Client: The target is general stress protein CsbD: MENNKLTLHAPWEEVKEKIKERVIGLTDEDLAYEEGHEDALLDRLARKMNRSTEEVKQFIESISFNKDIAS

The starting antibody Fv, numbered sequentially along each chain, is: VH: QVQLQQSGPRLVRPSQTLSLTCAISGDSVTNSDVRWSWIRQSPSRGLEWLGRTHYSSKWLNDYAVSVKSRITVNPDTSRNQFTLQLNSVTPEDTALYYCARVRFDKDNVLAFNIDYWGQGTLVTVSS VL: QSALTQPASVSGSPGQSITISCTGTSSDSSKNMIVNWYQQHPDKAPKVLLYENSKRASGVSSRFSGSKSGNTASLTISGLQAEDQADYHCSSVDLSLGLVFGGGTKLTVL

Backbone model:
């Protein structure tokens, strides 16, 4: 795997809430995350979302850049 | 047996707010295993998901990009119902509106299905 | 651009089998499609037939079956009956768009 580090454009707590809004069924436990342990988060979400870890990483990074905060 | 019963006005004037209500029986709006959605249908666009509300530790919403600036979906736990508000309507918003329950698979959270639909409300937007 | 593509219409005679396709065309749905199928008779709400590509909803006849190969899901109706004349919609989830639907397929039983 290339770089599994998450490049976030907002605090994780804000990003986590946006993820729960888009992806039905994810819980706070599913989104448990400590900096430096991105692999565990990505693997867990990839299993629950039936996606590759790269797709999950791209999704999270894209959603962290989401312009919804312009209100 | 789950039933979704819709109510609300059938004629709305341009620039006003479209408001519909979906009453739930046989389930709770706080059921964390499901999502409560609004979907509309028109000849030109077919079926179109508008948005949803759901409870997961707190109330969460998700809206389609096409209506995101104008839509609100709110739960009402005391009446066991949820509502659609669509602001600043135009004749393009004329459609048959459905409320719906969406289930998901806890082991594959993107495996959604819509297992119950309301009866539908035809809303006409005209002067 | 639609994330799911269906034929506009299909037709068949009583007793025949017909297949309705649903093809994922977006960056997400072309790779990760899990499809549900809904039947809608005139002036009625849609009702679920199949979910997760091939699982039948409660009370749905075994004449309805589903499959998926690559980015194309299929609904097959065997032993076609007059009552099967309806619109058929596929749906899926797209990570960028949310819940998406195909354009619908009108089935005519001749």
């Amino acid at each position: 795997m290339e770089n599994n580090k998450l490049t976030l454009h907002a605090p994780w707590e804000e990003v986590k809430e946006k993820i729960k809004e888009r992806v039905i069924g994810l819980t706070d436990e599913d989104l448990a995350y400590e900096e430096g342990h991105e692999d565990a988060l990505l693997d867990r979400l990839a299993r629950k979302m039936n996606r590759s870890t790269e797709e999950v990483k791209q999704f999270i990074e894209s959603i962290s850049f989401n312009k919804d905060i312009a209100s | 047996q789950v039933q979704l019963q819709q109510s609300g006005p059938r004629l709305v004037r341009p620039s006003q707010t479209l408001s519909l209500t979906c009453a739930i029986s046989g389930d709770s709006v706080t059921n964390s295993d499901v999502r409560w959605s609004w979907i509309r249908q028109s000849p030109s666009r077919g079926l179109e998901w508008l948005g949803r509300t759901h409870y997961s530790s707190k109330w969460l919403n998700d809206y389609a990009v096409s209506v995101k600036s104008r839509i609100t979906v709110n739960p009402d736990t005391s009446r066991n119902q949820f509502t659609l508000q669509l602001n600043s309507v135009t004749p393009e918003d004329t459609a048959l509106y459905y409320c719906a329950r969406v289930r998901f698979d806890k082991d594959n959270v993107l495996a959604f299905n819509i297992d119950y639909w309301g009866q539908g409300t035809l809303v006409t937007v005209s002067s | 651009q639609s994330a799911l593509t269906q034929p506009a219409s299909v037709s068949g005679s009583p007793g025949q089998s017909i297949t309705i396709s649903c093809t994922g065309t977006s960056s997400d749905s072309s790779k990760n499609m899990i499809v549900n199928w809904y039947q809608q008779h005139p002036d009625k709400a849609p009702k679920v037939l199949l979910y997760e590509n091939s699982k039948r909803a409660s009370g749905v006849s075994s004449r309805f079956s589903g499959s998926k190969s690559g980015n194309t899901a299929s609904l097959t109706i065997s032993g076609l009956q007059a009552e099967d004349q309806a619109d058929y919609h596929c749906s899926s989830v797209d990570l960028s768009l949310g819940l998406v639907f195909g354009g619908g397929t009108k089935l005519t039983v001749l």

Consultant: Every structure and binding outcome here is a computed prediction, not a measurement.

Client: The first trial changes VH leucine 60 to proline in CDR-H2, where the leucine lies against target Lys20 and Glu21. Is that enhancing, neutral or detrimental?

Consultant: Neutral, by prediction, so the starting design remains the incumbent. Proline only grazes target Glu17. The salt bridge from VH Lys58 to Glu17 and the backbone hydrogen bond from VH Val109 to target Lys48 are lost. VL Asn32 trades target Arg51 for a hydrogen bond with Asn50, which may partly compensate.

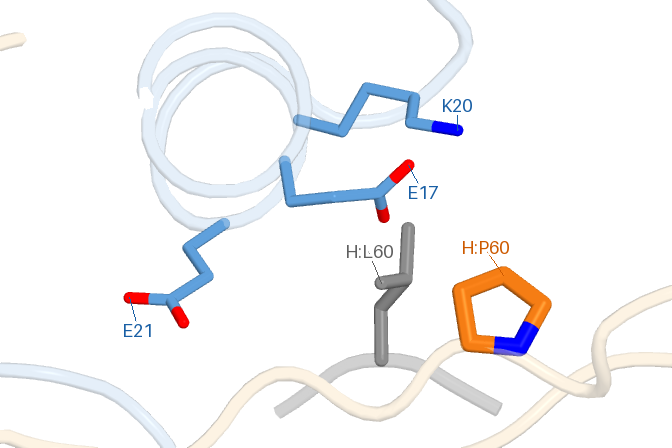
VH leucine 60 to proline near target Glu17, Lys20 and Glu21, with the old side chain gray, the new one orange and target residues blue. The close-ups each come from a single predicted structure, whose polar contacts are dashed; the discussion ignores those that don't recur across predictions.

Client: In CDR-L3, VL Leu95 rests on target Met49 and Phe59. What happens if we take leucine 95 to glutamate?

Consultant: Predicted binding gets weaker. The variant cannot be placed reliably, so its contacts are unknown, but a charge probably suits that hydrophobic patch poorly.

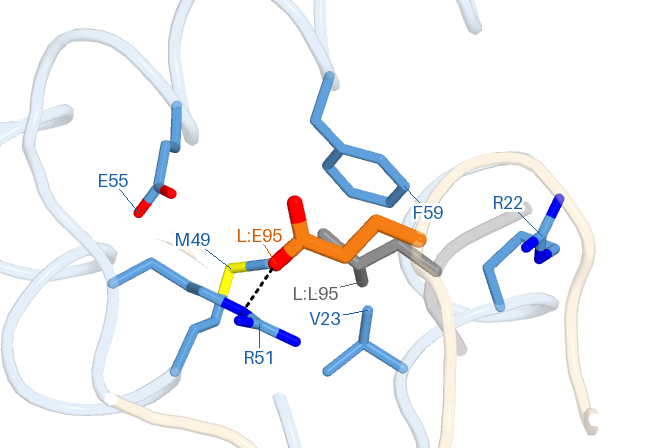
VL leucine 95 to glutamate, with target residues including Met49 and Phe59.

Client: VH Leu110, in CDR-H3, touches target Val23, Met49 and Arg51. How would binding shift with leucine 110 to methionine?

Consultant: It is predicted to strengthen, and this variant becomes the incumbent. Methionine keeps Met49 and Arg51 but leaves Val23, while VH Lys58 nears the like charge of target Lys20. Those contacts don't explain the gain; perhaps the flexible, unbranched chain fits more comfortably.

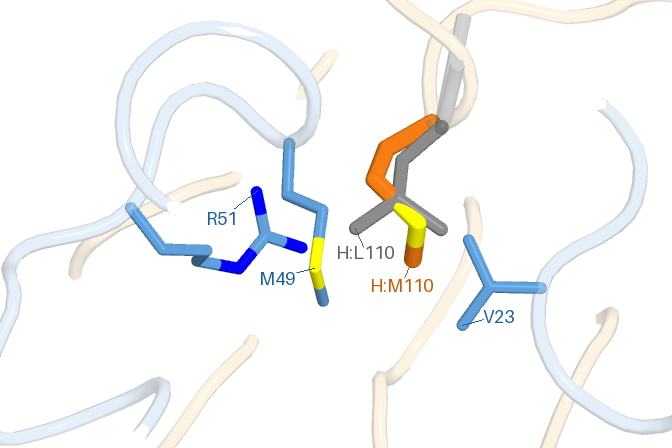
VH leucine 110 to methionine, with target Val23, Met49 and Arg51.

Client: VH Phe104, also in CDR-H3, covers target Ile24 and Gly25. How would phenylalanine 104 to aspartate change engagement?

Consultant: It weakens modelled engagement. Aspartate reaches only Ile24. VH Arg52 and Val109 lose their hydrogen bonds to the target backbone at Arg22 and Lys48, and VH Met110 leaves target Arg51. A small, charged group probably cannot replace the ring's broad nonpolar face.

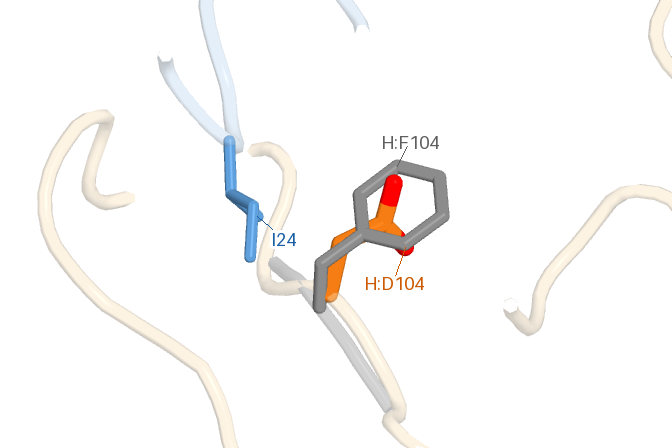
VH phenylalanine 104 to aspartate beside target Ile24, with the old binder overlaid on the new pose.

Client: VH Phe112 in CDR-H3 has no consistent target contact in the incumbent. Rank phenylalanine 112 to glutamine against it: which binds more strongly?

Consultant: The variant is predicted to be stronger, so glutamine is carried forward. It touches target Ile24, while VH Val109 loses target Val23. A slimmer side chain may settle beside this target loop more easily.

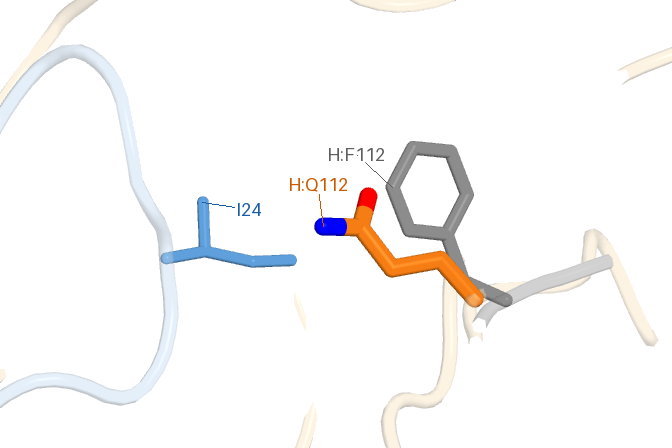
VH phenylalanine 112 to glutamine, with target Ile24.

Client: With that glutamine against target Ile24, might VH glutamine 112 to histidine bind more poorly?

Consultant: No; predicted binding is similar, and glutamine stays. Histidine makes no lasting contact, but VH His54 and Leu60 reach Ile24 and VH Val109 regains target Val23, while VH Asp62 leaves target Glu21. These shifts may cancel, suggesting that position 112 need not touch the target directly.

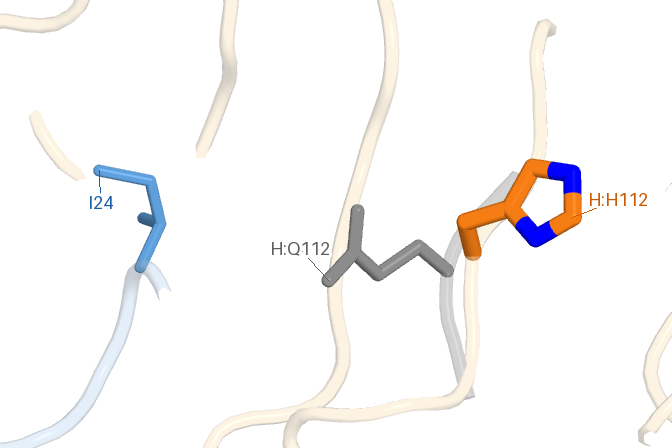
VH glutamine 112 to histidine, with target Ile24.

Client: Back at the ring over target Ile24 and Gly25, how would you classify VH phenylalanine 104 to leucine?

Consultant: Strongly detrimental in the prediction. Leucine still touches both residues, and VH Val109 gains target Val23, so the contacts don't account for the drop. Taken with aspartate, it suggests that the ring's size or flat shape matters beyond hydrophobicity. Glycine leaves the backbone exposed, a surface that rings often cover well.

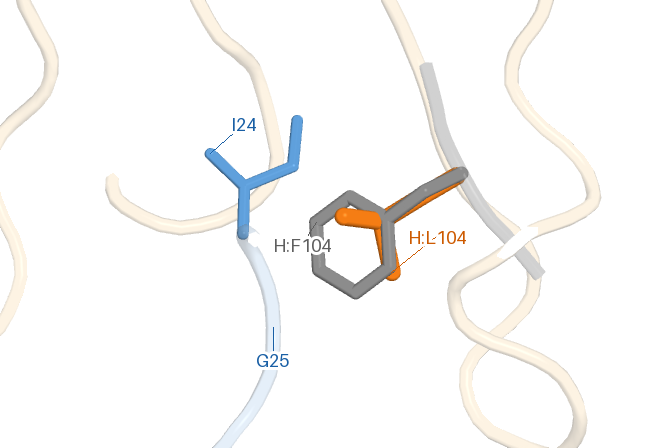
VH phenylalanine 104 to leucine, with target Ile24 and Gly25.

Client: VH Asp107 in CDR-H3 only brushes target Arg47 and Lys48. What happens with aspartate 107 to leucine?

Consultant: Computed binding gets much weaker, and no dependable arrangement of the complex emerges. The aspartate may complement those positive charges from a distance, or help shape its own loop.

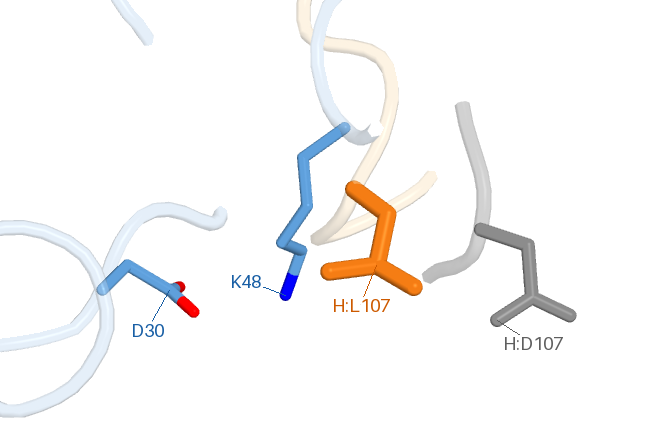
VH aspartate 107 to leucine near target Asp30 and Lys48, with the variant overlaid on the earlier pose.

Client: In CDR-L1, VL Asn32 lies against target Arg51 and hydrogen-bonds to Glu55. How would binding shift with asparagine 32 to tyrosine?

Consultant: It is expected to weaken. Tyrosine touches target Asn50, Arg51 and Ser52, the VL Val93 backbone bonds to Arg51, and VL Leu95 reaches Glu55. However, the hydrogen bond to Glu55 disappears, as does the salt bridge from VL Asp28 to Arg51. The added bulk may disturb this polar cluster more than the new contacts repay.

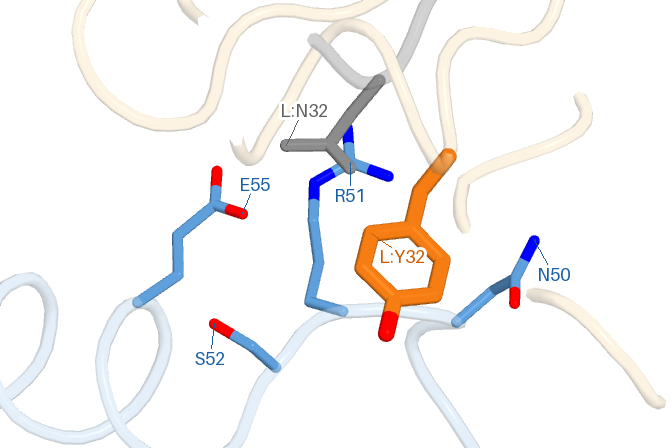
VL asparagine 32 to tyrosine, with target Asn50, Arg51, Ser52 and Glu55.

Client: VH His54 in CDR-H2 skims target Lys20 and Ile24. How would histidine 54 to phenylalanine change engagement?

Consultant: It sharply weakens predicted engagement. The pose is too uncertain to read contacts from. Histidine's smaller size or polar nitrogens may be needed here.

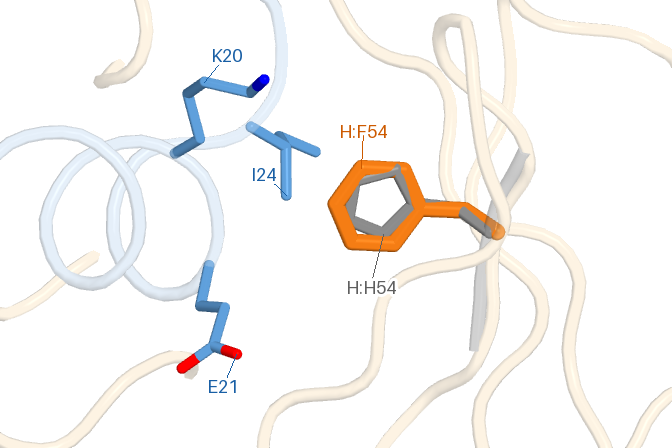
VH histidine 54 to phenylalanine near target Lys20, Glu21 and Ile24, with the variant overlaid on the earlier pose.

Client: VH Arg35 in CDR-H1 sits against target Ile24. Which binds more strongly, arginine 35 to isoleucine or the incumbent?

Consultant: The variant, by a large predicted margin, and it becomes the incumbent. Isoleucine keeps the Ile24 contact, and VH His54 and Leu60 join it there. VH Gln112 loses Ile24, and VH Asp62 loses target Glu21. Replacing a long, charged side chain with a compact hydrocarbon probably gives Ile24 a better nonpolar pocket.

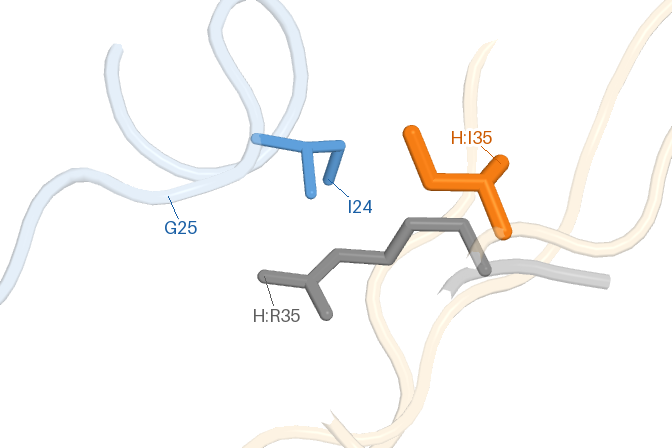
VH arginine 35 to isoleucine, with target Ile24 and Gly25.

Client: VH Asn61 in CDR-H2 hardly reaches target Glu21. Might asparagine 61 to threonine bind more poorly?

Consultant: No; similar binding is expected, and the incumbent stands. Threonine's contact with Glu21 is just as marginal, so this position probably contributes little.

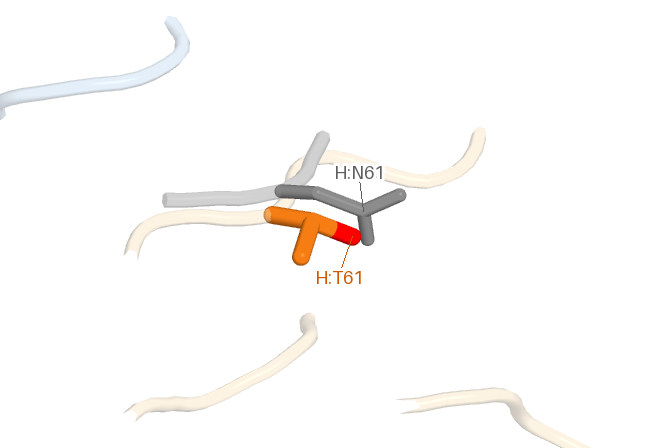
VH asparagine 61 to threonine, with no target residue close enough to draw.

Client: VH Lys106 in CDR-H3 makes glancing contact with target Lys48. Is lysine 106 to tryptophan enhancing, neutral or detrimental?

Consultant: Highly detrimental, by prediction. Tryptophan lies against target Arg51, and the binder adopts a different pose. The large ring may be incompatible with the earlier arrangement.

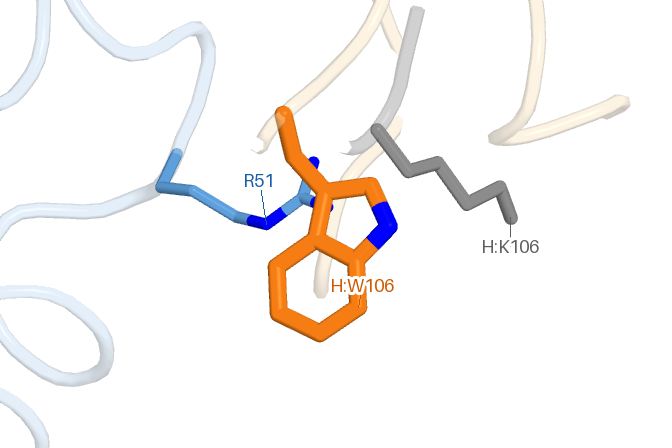
VH lysine 106 to tryptophan beside target Arg51, with the old binder overlaid on the new pose.

Client: In the same loop, VH Asn108 lightly touches target Lys48, Met49 and Asn50. What happens with asparagine 108 to aspartate?

Consultant: Predicted binding is roughly unchanged, so asparagine stays. Aspartate rests against Asn50 and hydrogen-bonds to it, but the cost of stripping water from a charge may offset that gain.

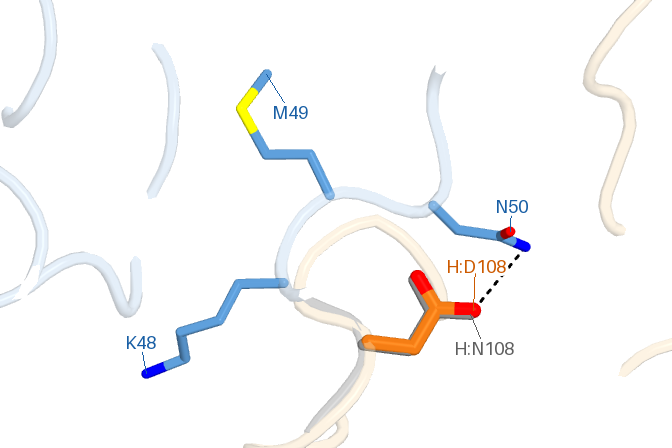
VH asparagine 108 to aspartate, with target Lys48, Met49 and Asn50.

Client: VL Asp28 in CDR-L1 forms a salt bridge with target Arg51 but sits near the like charge of Glu55. How would binding shift with aspartate 28 to glutamate?

Consultant: It is not expected to shift, and the incumbent holds. Glutamate merely grazes target Ser52, and VL Asn32 loses Arg51 and Glu55. New hydrogen bonds from the backbone of VL Val93 and Leu95, to target Arg51 and Arg22 respectively, may make up the difference.

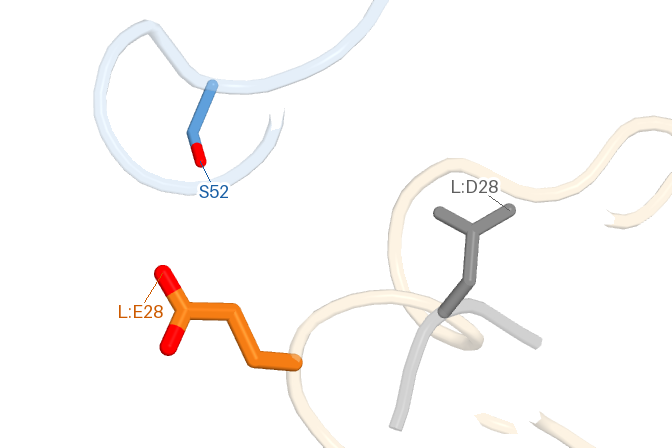
VL aspartate 28 to glutamate beside target Ser52, with the old binder overlaid on the new pose.

Client: And how would VL aspartate 28 to tyrosine, at that same bridge to target Arg51, change engagement?

Consultant: It leaves modelled engagement about the same, so aspartate stays. Tyrosine finds no stable partner. The same backbone bonds appear, and VL Asn32 again leaves Arg51 and Glu55, this time touching target Asn50. Both substitutions suggest that the salt bridge is replaceable.

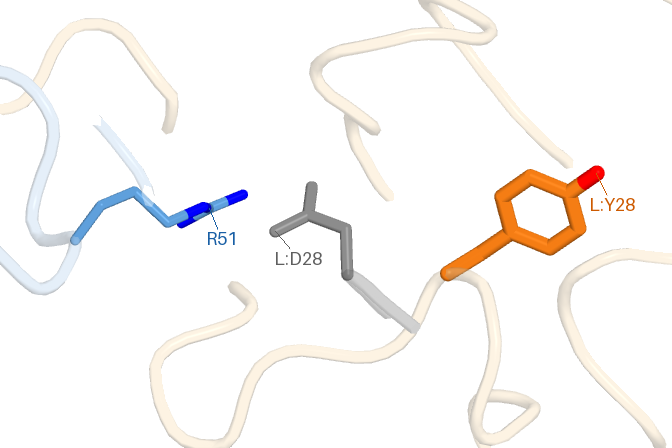
VL aspartate 28 to tyrosine, with target Arg51.

Client: Which design ranks best overall?

Consultant: The one combining VH leucine 110 to methionine, phenylalanine 112 to glutamine and arginine 35 to isoleucine. Its predicted binding is far better than the starting design's, and its interface is modelled with confidence: VH: QVQLQQSGPRLVRPSQTLSLTCAISGDSVTNSDVIWSWIRQSPSRGLEWLGRTHYSSKWLNDYAVSVKSRITVNPDTSRNQFTLQLNSVTPEDTALYYCARVRFDKDNVMAQNIDYWGQGTLVTVSS VL: QSALTQPASVSGSPGQSITISCTGTSSDSSKNMIVNWYQQHPDKAPKVLLYENSKRASGVSSRFSGSKSGNTASLTISGLQAEDQADYHCSSVDLSLGLVFGGGTKLTVL

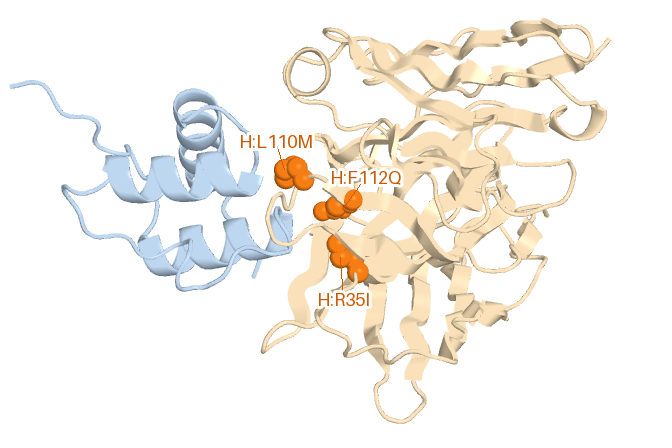
The final complex, with the target pale blue, the binder pale orange and side chains that differ from the start as orange spheres.

Client: So what does this target want from a binder?

Consultant: The predictions favor a largely nonpolar enclosure for target Ile24, formed by VH Ile35, His54, Leu60 and Phe104, with VH Arg52 alongside bonding to the target backbone. They prefer a compact hydrophobe at VH 35, histidine at 54, the aromatic ring at 104, and glutamine or histidine over phenylalanine at 112.

Around target Met49, they favor the hydrophobic side chains of VH Val109, VH Met110 and VL Leu95, the last also covering target Phe59. At the polar rim, VH Lys58 pairs with target Glu17, VH Asp62 pairs with target Arg22, and a small polar residue suits VL 32.

VH 60, 61 and 108 and VL 28 tolerate the substitutions tried. The predictions argue against an acid at VL 95, shrinking VH 104, and bulky nonpolar replacements for VH Lys106 or Asp107, even though those two scarcely meet the target.